Researcher: The target is an antibiotic biosynthesis monooxygenase domain protein from Deinococcus.

Target sequence: MSPINLFATLTPAPGQADALRAGLLVIAPYSRQENGCERYELLESGGDDTLRFHVIERFTDEAALQAHGDSDHFRAFSARFGEWLVGPPEVIQARDLPA

Starting minibinder sequence: SPGLRALRRLYEAIAALPDIGSPRARRLMRRFARVQKAVAANPNGRRRLFDLSLALIREAKEPHPPDEAVRRRIILGKLMGPAFIV

Folding the sequences together gives this model.
Amino acid sequence: MSPINLFATLTPAPGQADALRAGLLVIAPYSRQENGCERYELLESGGDDTLRFHVIERFTDEAALQAHGDSDHFRAFSARFGEWLVGPPEVIQARDLPA
Amino acid sequence: SPGLRALRRLYEAIAALPDIGSPRARRLMRRFARVQKAVAANPNGRRRLFDLSLALIREAKEPHPPDEAVRRRIILGKLMGPAFIV
Repeated sequence: MSPINLFATLTPAPGQADALRAGLLVIAPYSRQENGCERYELLESGGDDTLRFHVIERFTDEAALQAHGDSDHFRAFSARFGEWLVGPPEVIQARDLPA
Repeated sequence: SPGLRALRRLYEAIAALPDIGSPRARRLMRRFARVQKAVAANPNGRRRLFDLSLALIREAKEPHPPDEAVRRRIILGKLMGPAFIV
């Protein structure tokens, strides 16, 4: 079973930065409580027109990622994407680099 | 785009069913997921899916009574979420 790492960037729509930030702060603790969620970290960069939010995530396998996507908390969050975001989340999926 | 037209038709078929938990609704939702994955694999596919999602959300509000508008938003959330997992 291969762990899945996600590096997501969300760009807030004009006037929606505070709402998006609050939504992320709500979903993160629920996501971290999922059995298969090993990492769910929130960051932000830039400011004003360059403000971006980032989520660094790790799931134990594909089934865990699917469970996250099917969760009530993710569905409630993603239902706001049309309102909160200028476009789709930018997501990089990566596997571990063996150490 | 053929993929986007197929997604719209599948959404309308699912929304027309009285019970989205039925075997028929689940079959249509699986077909939606397969077409959505194929669309997302094309250049600009994720952007086109996002734009389609916005259009369908707007259409769910306008001609429908409030209860049906809410129901359609719930259905759209179920259908579109897998393309945008974060």

Modeller: All structures and binding effects here are computed, and would need experiments to confirm them.

Researcher: Would the binder changes Ser53Tyr and Gly81Ala be worth keeping?

Modeller: Yes, predicted binding improves, and both are carried forward. On binder helix 3, Tyr53 brushes target Ser78 and Phe81, where serine made no lasting contact. On helix 4, Ala81 loses glycine's faint contact with target Phe74 and Ser78. Tyrosine's longer reach may help, but neither change is tested alone.

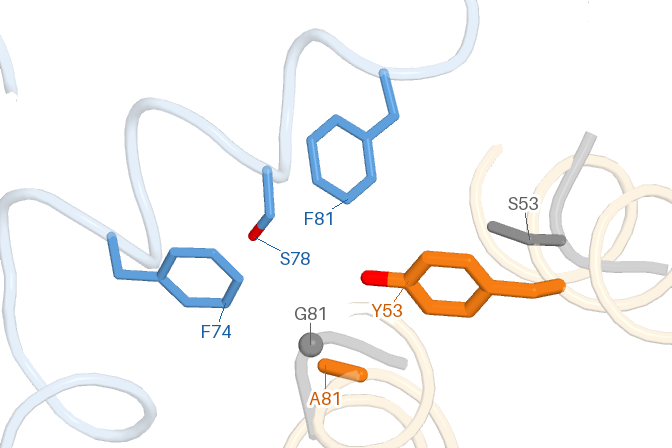
Ser53Tyr and Gly81Ala, with old side chains gray, new ones orange, and target Phe74, Ser78 and Phe81 blue. Here and below, any dashes link polar atoms that lie close in one sampled model; the text counts only contacts that most of the models share.

Researcher: Following Ile85Pro, how does the binder compare with the best design so far?

Modeller: It is predicted to bind better, so proline stays. This residue in the binder's tail loop moves from target Gly69 and Phe74 onto Leu65. The pose shifts, bringing binder Tyr53 against target Pro88 and binder Ile57 against target Gly87. Proline restricts the backbone, which may favor this placement.

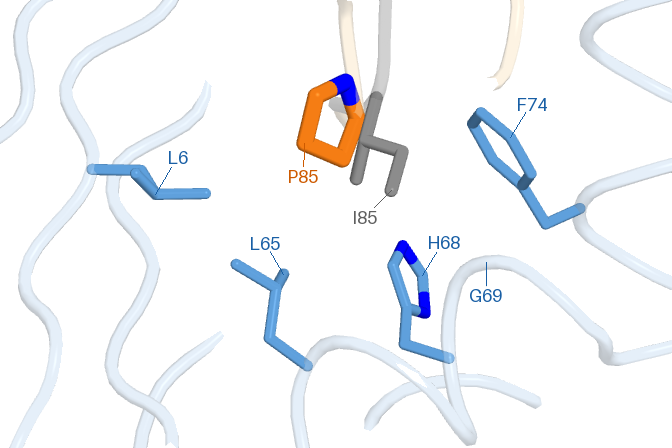
Ile85Pro with target Leu65, His68, Gly69 and Phe74.

Researcher: Would you expect Arg73His with Gly77Val to destabilise the complex?

Modeller: Yes, severely: the prediction gives no reliable pose, and both are dropped. On binder helix 4, Arg73 rests on target Gly82 and hydrogen-bonds to its backbone, while binder Gly77 lies close to target Ser78, Phe81 and Gly82. Histidine may fall short of that bond, and valine may crowd the target helix.

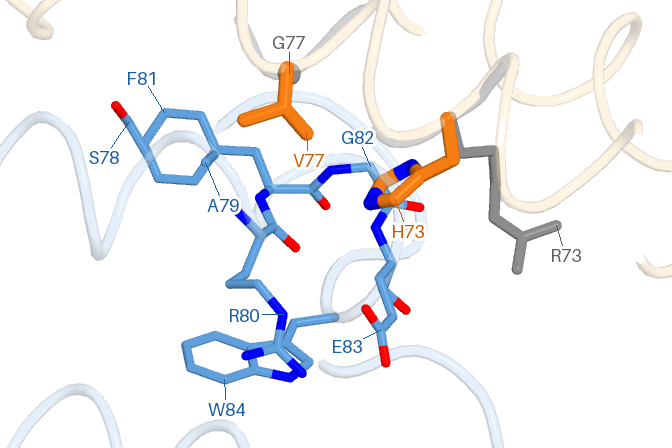
Arg73His and Gly77Val laid onto the earlier pose, with target Ser78, Phe81 and Gly82.

Researcher: Would Phe84Leu be worth adopting?

Modeller: No, predicted binding declines sharply, and the binder has no dependable placement. Its loop residue Phe84 lies against target Pro88 and Pro89. Aromatic faces pair well with proline rings, and leucine probably cannot replace that flat surface.

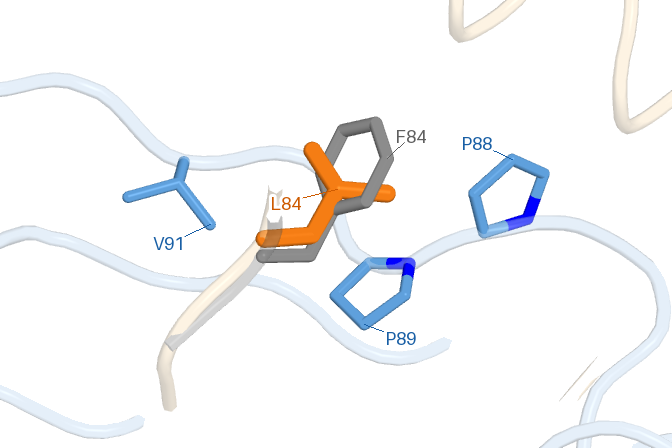
Phe84Leu with target Pro88, Pro89 and Val91.

Researcher: How does the binder compare after Ile74Ala?

Modeller: It is expected to bind comparably, and the change is not kept. Ile74 on binder helix 4 only grazes target Ala79, so alanine seems to give up little by losing that contact.

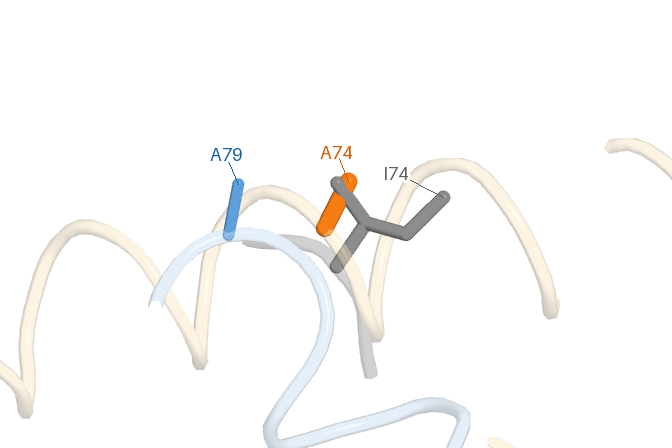
Ile74Ala with target Ala79.

Researcher: Would Phe50Leu with Lys78Arg destabilise the complex?

Modeller: Yes, it is predicted to be less stable, so neither stays. Phe50 on binder helix 3 covers target Pro88 and Glu90, whereas leucine reaches only Pro88. Binder position 78 makes marginal contact either way. The shorter reach at 50 may be the cost, though the trial does not separate the changes.

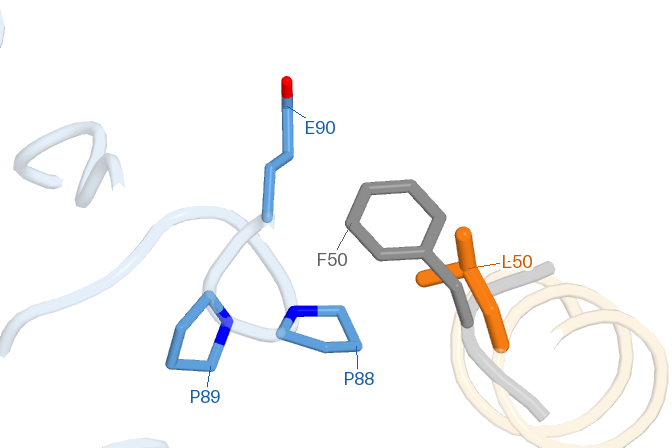
Phe50Leu with target Pro88, Pro89 and Glu90.

Researcher: If Gly77Lys were adopted, would it be worth keeping?

Modeller: No, predicted binding falls steeply, with no convincing pose. Having no side chain, glycine probably lets binder helix 4 approach target Ser78, Phe81 and Gly82 more closely than lysine allows.

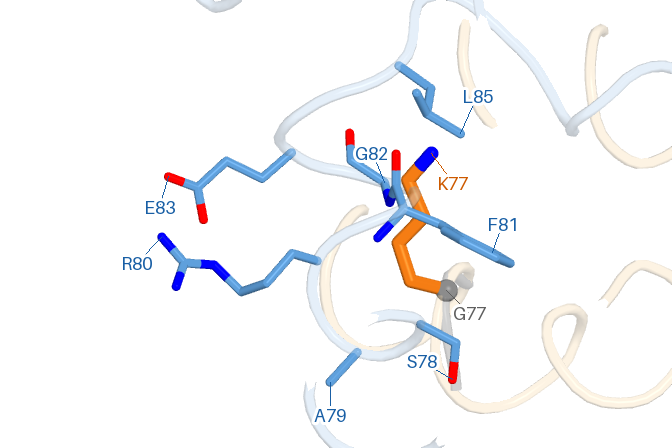
Gly77Lys laid onto the earlier pose, with target Ser78, Phe81 and Gly82.

Researcher: Following Arg46Tyr, how does binding compare?

Modeller: It is computed to be about the same, so Arg46 remains on binder helix 3. Arginine skims target Val91 and Gln93; tyrosine rests on Val91 and hydrogen-bonds to the backbone of target Pro89 and Val91. The contacts do not explain why this brings no gain.

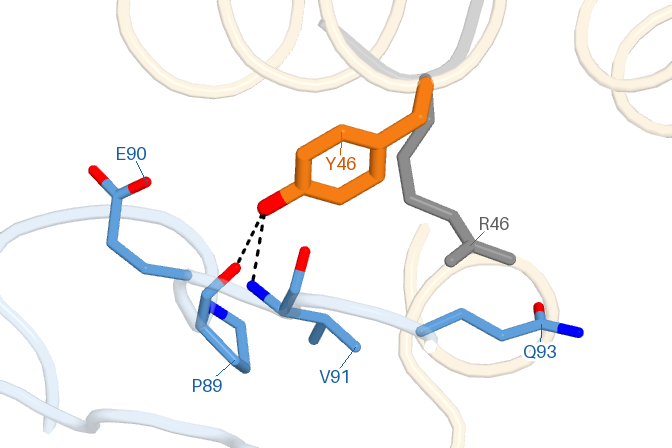
Arg46Tyr with target Pro89, Val91 and Gln93.

Researcher: Would you expect Arg46Lys with Phe84Ile to destabilise the complex?

Modeller: Yes, greatly: no trustworthy pose is predicted, and both are discarded. Binder Arg46 has only light contact to lose, whereas isoleucine removes the ring lying on target Pro88 and Pro89. Given the Phe84Leu trial, position 84 is the likelier cause.

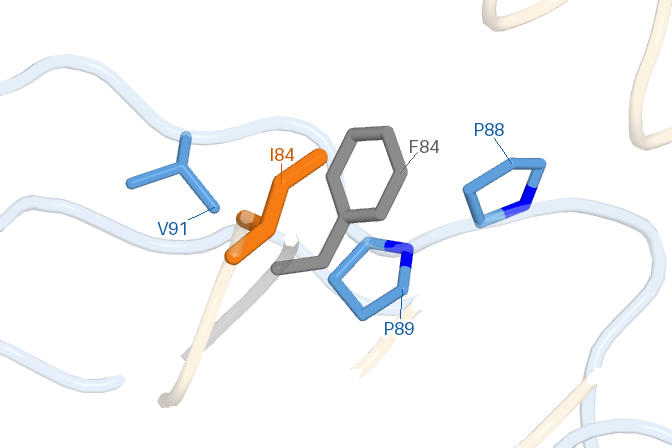
Phe84Ile with target Pro88, Pro89 and Val91.

Researcher: Would Val35Glu and Phe50Arg be worth keeping?

Modeller: Yes, modelled binding improves, and both are carried forward. Binder Arg50 retains phenylalanine's packing against target Pro88 and Glu90, adding a hydrogen bond to the Pro88 backbone and a salt bridge with Glu90. Position 35, on binder helix 2, has no lasting contact either way. Charge pairing is a plausible reason, though it is not isolated.

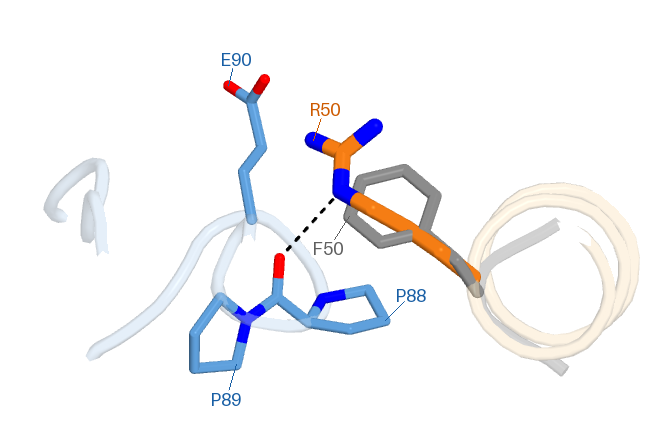
Phe50Arg with target Pro88, Pro89 and Glu90.

Researcher: Following Leu17Gln, Leu54Arg and Val70Arg, how does the binder compare with the best design so far?

Modeller: It is predicted to bind better, and all three stay. On binder helix 3, position 54 trades packing against target Pro88 for a salt bridge with target Glu90. Binder positions 17 and 70 make no stable contact before or after. Binder Arg73 loses its hydrogen bonds to the target backbone, so those appear dispensable. The new bridge may help, but cannot take sole credit.

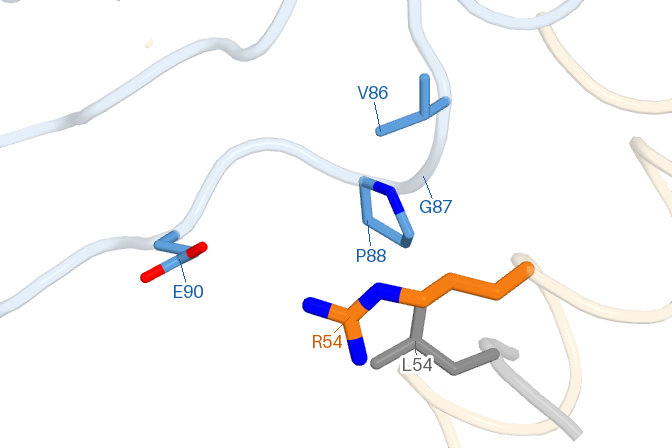
Leu54Arg with target Gly87, Pro88 and Glu90.

Researcher: Would Lys61Tyr, Met80Phe and Val86Thr destabilise the complex?

Modeller: Yes, predicted stability drops greatly, so none stays. On binder helix 4, Phe80 loses methionine's packing against target Phe81 and Pro88. At the binder's tip, Thr86 keeps the backbone hydrogen bonds to target Tyr40 and His68 but loses target Phe77. Binder Tyr61 gives up a faint contact with target Ala13. Lost nonpolar packing at 80 or 86 could be responsible.

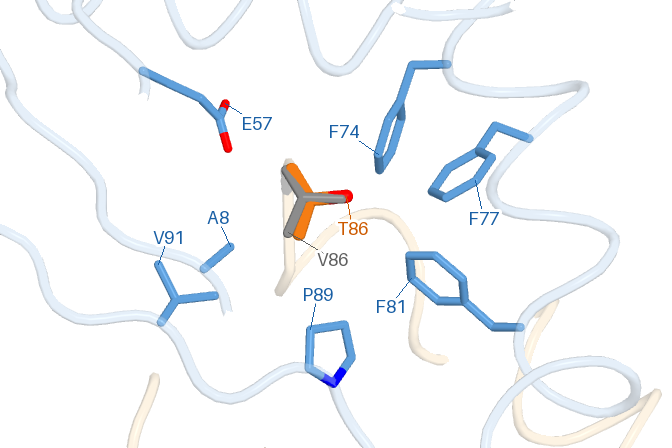
Val86Thr with target Ala8, Phe77 and Pro89.

Researcher: Would Ile57Val, Arg73Phe and Gly77Lys be worth adopting together?

Modeller: No, predicted binding is far poorer, with no clear placement. Beforehand, binder Ile57 sits on target Gly82 and Gly87, and binder Arg73 on target Gly82 and Glu83. Gly77Lys alone has a similar effect, so crowding there may suffice, and we learn little about the other changes.

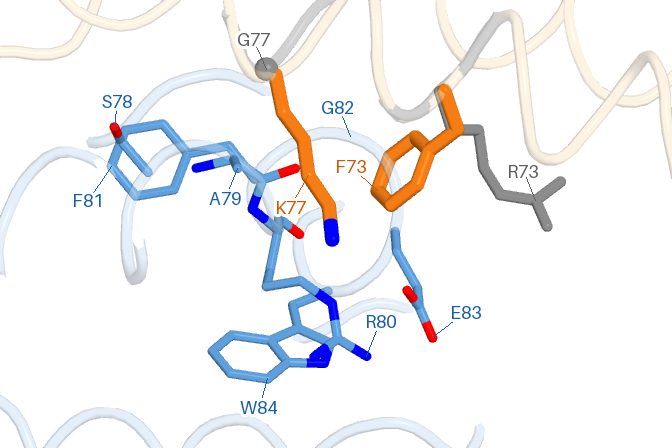
Arg73Phe and Gly77Lys laid onto the earlier pose, with target Ser78, Gly82 and Glu83.

Researcher: How does the binder compare after Ile57Leu, Lys61Leu and Met80Val?

Modeller: It is expected to bind far worse, and all are dropped. Binder Leu57 merely brushes target Val86 and Gly87, where isoleucine lay against Gly82 and Gly87. Binder Leu61 loses its touch on target Ala13, and binder Val80 loses target Phe81 and Pro88. Valine may be too short to replace methionine, though looser packing at 57 could also matter.

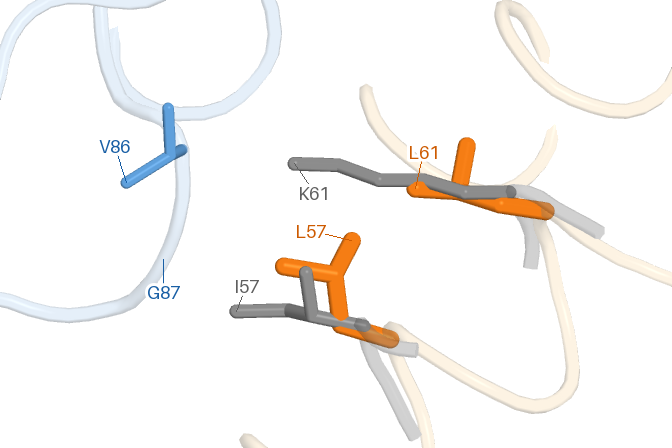
Ile57Leu and Lys61Leu with target Val86 and Gly87, the old binder laid onto the new pose.

Researcher: Would you expect Arg50Thr to destabilise the complex?

Modeller: No, predicted stability stays about the same, and arginine is retained. In the best design so far, binder Arg54 holds the salt bridge to target Glu90, and binder Arg50 simply leans on target Pro88. Threonine does that too, which may be why it is tolerated.

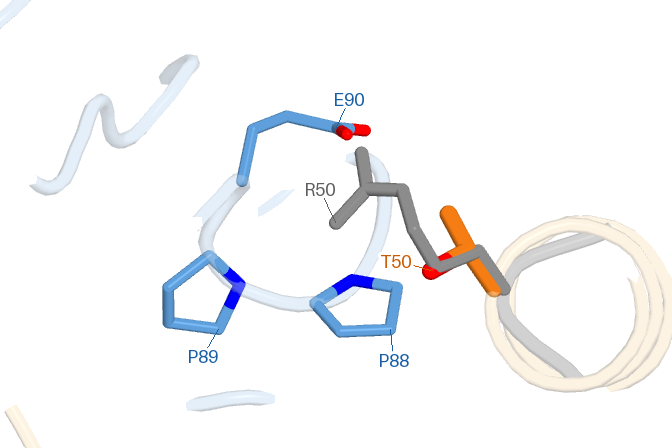
Arg50Thr with target Pro88, Pro89 and Glu90.

Researcher: Would Lys61Ala with Met80Ile be worth keeping?

Modeller: No, computed binding declines sharply. Binder Ile80 keeps target Pro88 but loses Phe81, and binder Ala61 no longer grazes target Ala13. Flexible, unbranched methionine may span the two rings best. However, every trial changing Met80 also changes Lys61, so their effects remain entangled.

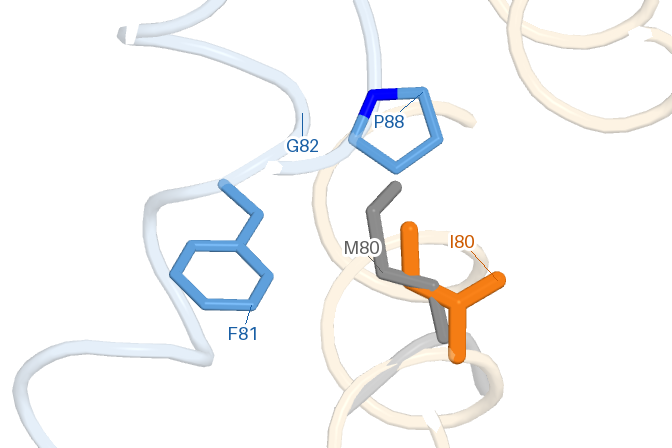
Met80Ile with target Phe81, Gly82 and Pro88.

Researcher: Following Arg50Lys and Gly77Tyr, how does binding compare?

Modeller: It is predicted to be far worse, without a credible pose, so neither is kept. Binder position 50, on target Pro88, tolerates threonine. Suspicion therefore falls on the bulky tyrosine, placed where glycine closely approaches target Ser78, Phe81 and Gly82.

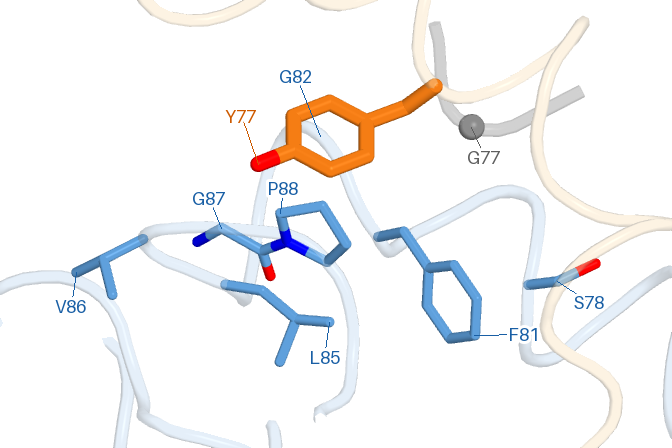
Gly77Tyr with target Ser78, Phe81, Gly82 and Leu85.

Researcher: Would Ile74Leu with Val86Lys destabilise the complex?

Modeller: Yes, a large loss is predicted, and both are rejected. Binder position 74 grazes target Ala79 either way. Binder Val86 nestles among target Ala8, Phe77 and Pro89, its backbone hydrogen-bonded to target Tyr40 and His68. Lysine loses all this and only skims target Leu6 and Val91, probably because a long, charged chain suits that nonpolar site poorly.

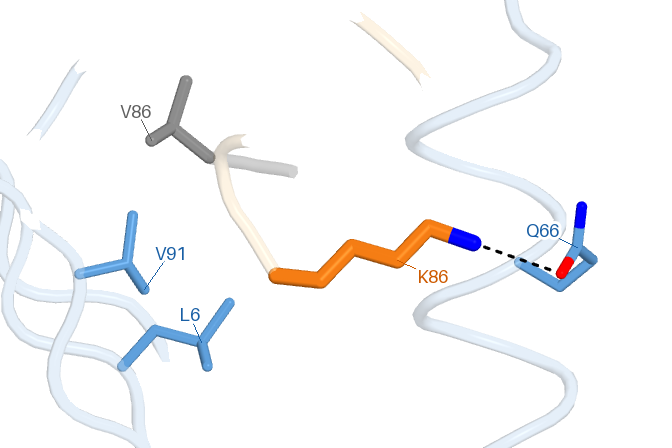
Val86Lys with target Leu6, Gln66 and Val91, the old binder laid onto the new pose.

Researcher: Would Arg54Asn, Ile57Leu and Lys78Pro be worth adopting?

Modeller: No, predicted binding declines greatly. Binder Asn54 loses the salt bridge to target Glu90, and binder Leu57 keeps target Gly87 but loses Gly82. Binder Pro78 gains contact with target Ala79, yet proline may distort helix 4. Any of these could contribute.

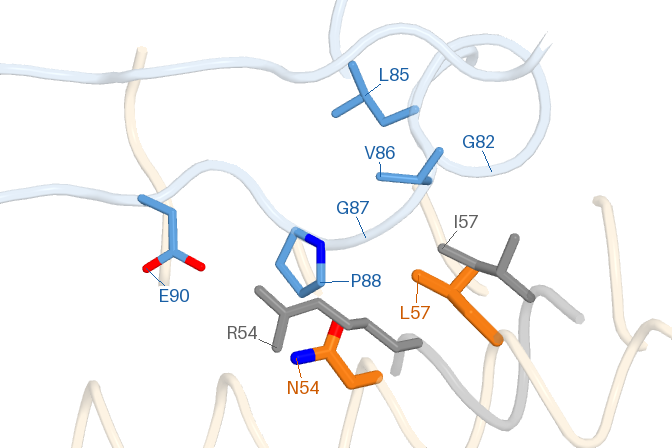
Ile57Leu and Arg54Asn with target Gly82, Gly87, Pro88 and Glu90.

Researcher: Which design is best overall?

Modeller: The one carrying Leu17Gln, Val35Glu, Phe50Arg, Ser53Tyr, Leu54Arg, Val70Arg, Gly81Ala and Ile85Pro. It is predicted to bind far better than the start, with a confidently modelled interface.

Final sequence: SPGLRALRRLYEAIAAQPDIGSPRARRLMRRFAREQKAVAANPNGRRRLRDLYRALIREAKEPHPPDEARRRRIILGKLMAPAFPV

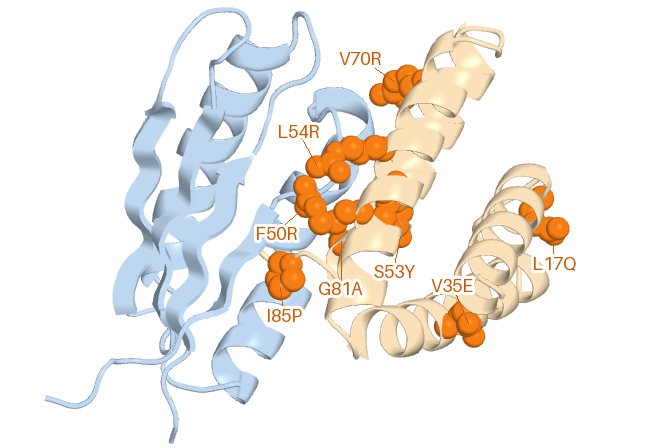
The final complex, with the target pale blue, the binder pale orange and side chains that differ from the start as orange spheres.

Researcher: What does this target want from a binder?

Modeller: The predictions favor close packing around target Pro88 and Pro89, especially from an aromatic ring at binder position 84. In the binder's tail, they favor proline at 85 against target Leu65, and a compact nonpolar valine at 86, its backbone bonded to target Tyr40 and His68.

With less certainty, because the changes come in groups, they favor binder Met80 spanning target Phe81 and Pro88, binder Ile57 over target Gly82 and Gly87, binder Tyr53 on target Pro88, and an arginine paired with target Glu90. Once binder Arg54 supplies that charge, position 50 accepts threonine. Binder positions 46 and 74 also show some latitude.

The predictions argue against replacing binder Gly77 with a bulky residue or Phe84 with an aliphatic one, and probably against a charged side chain at 86 or proline within helix 4.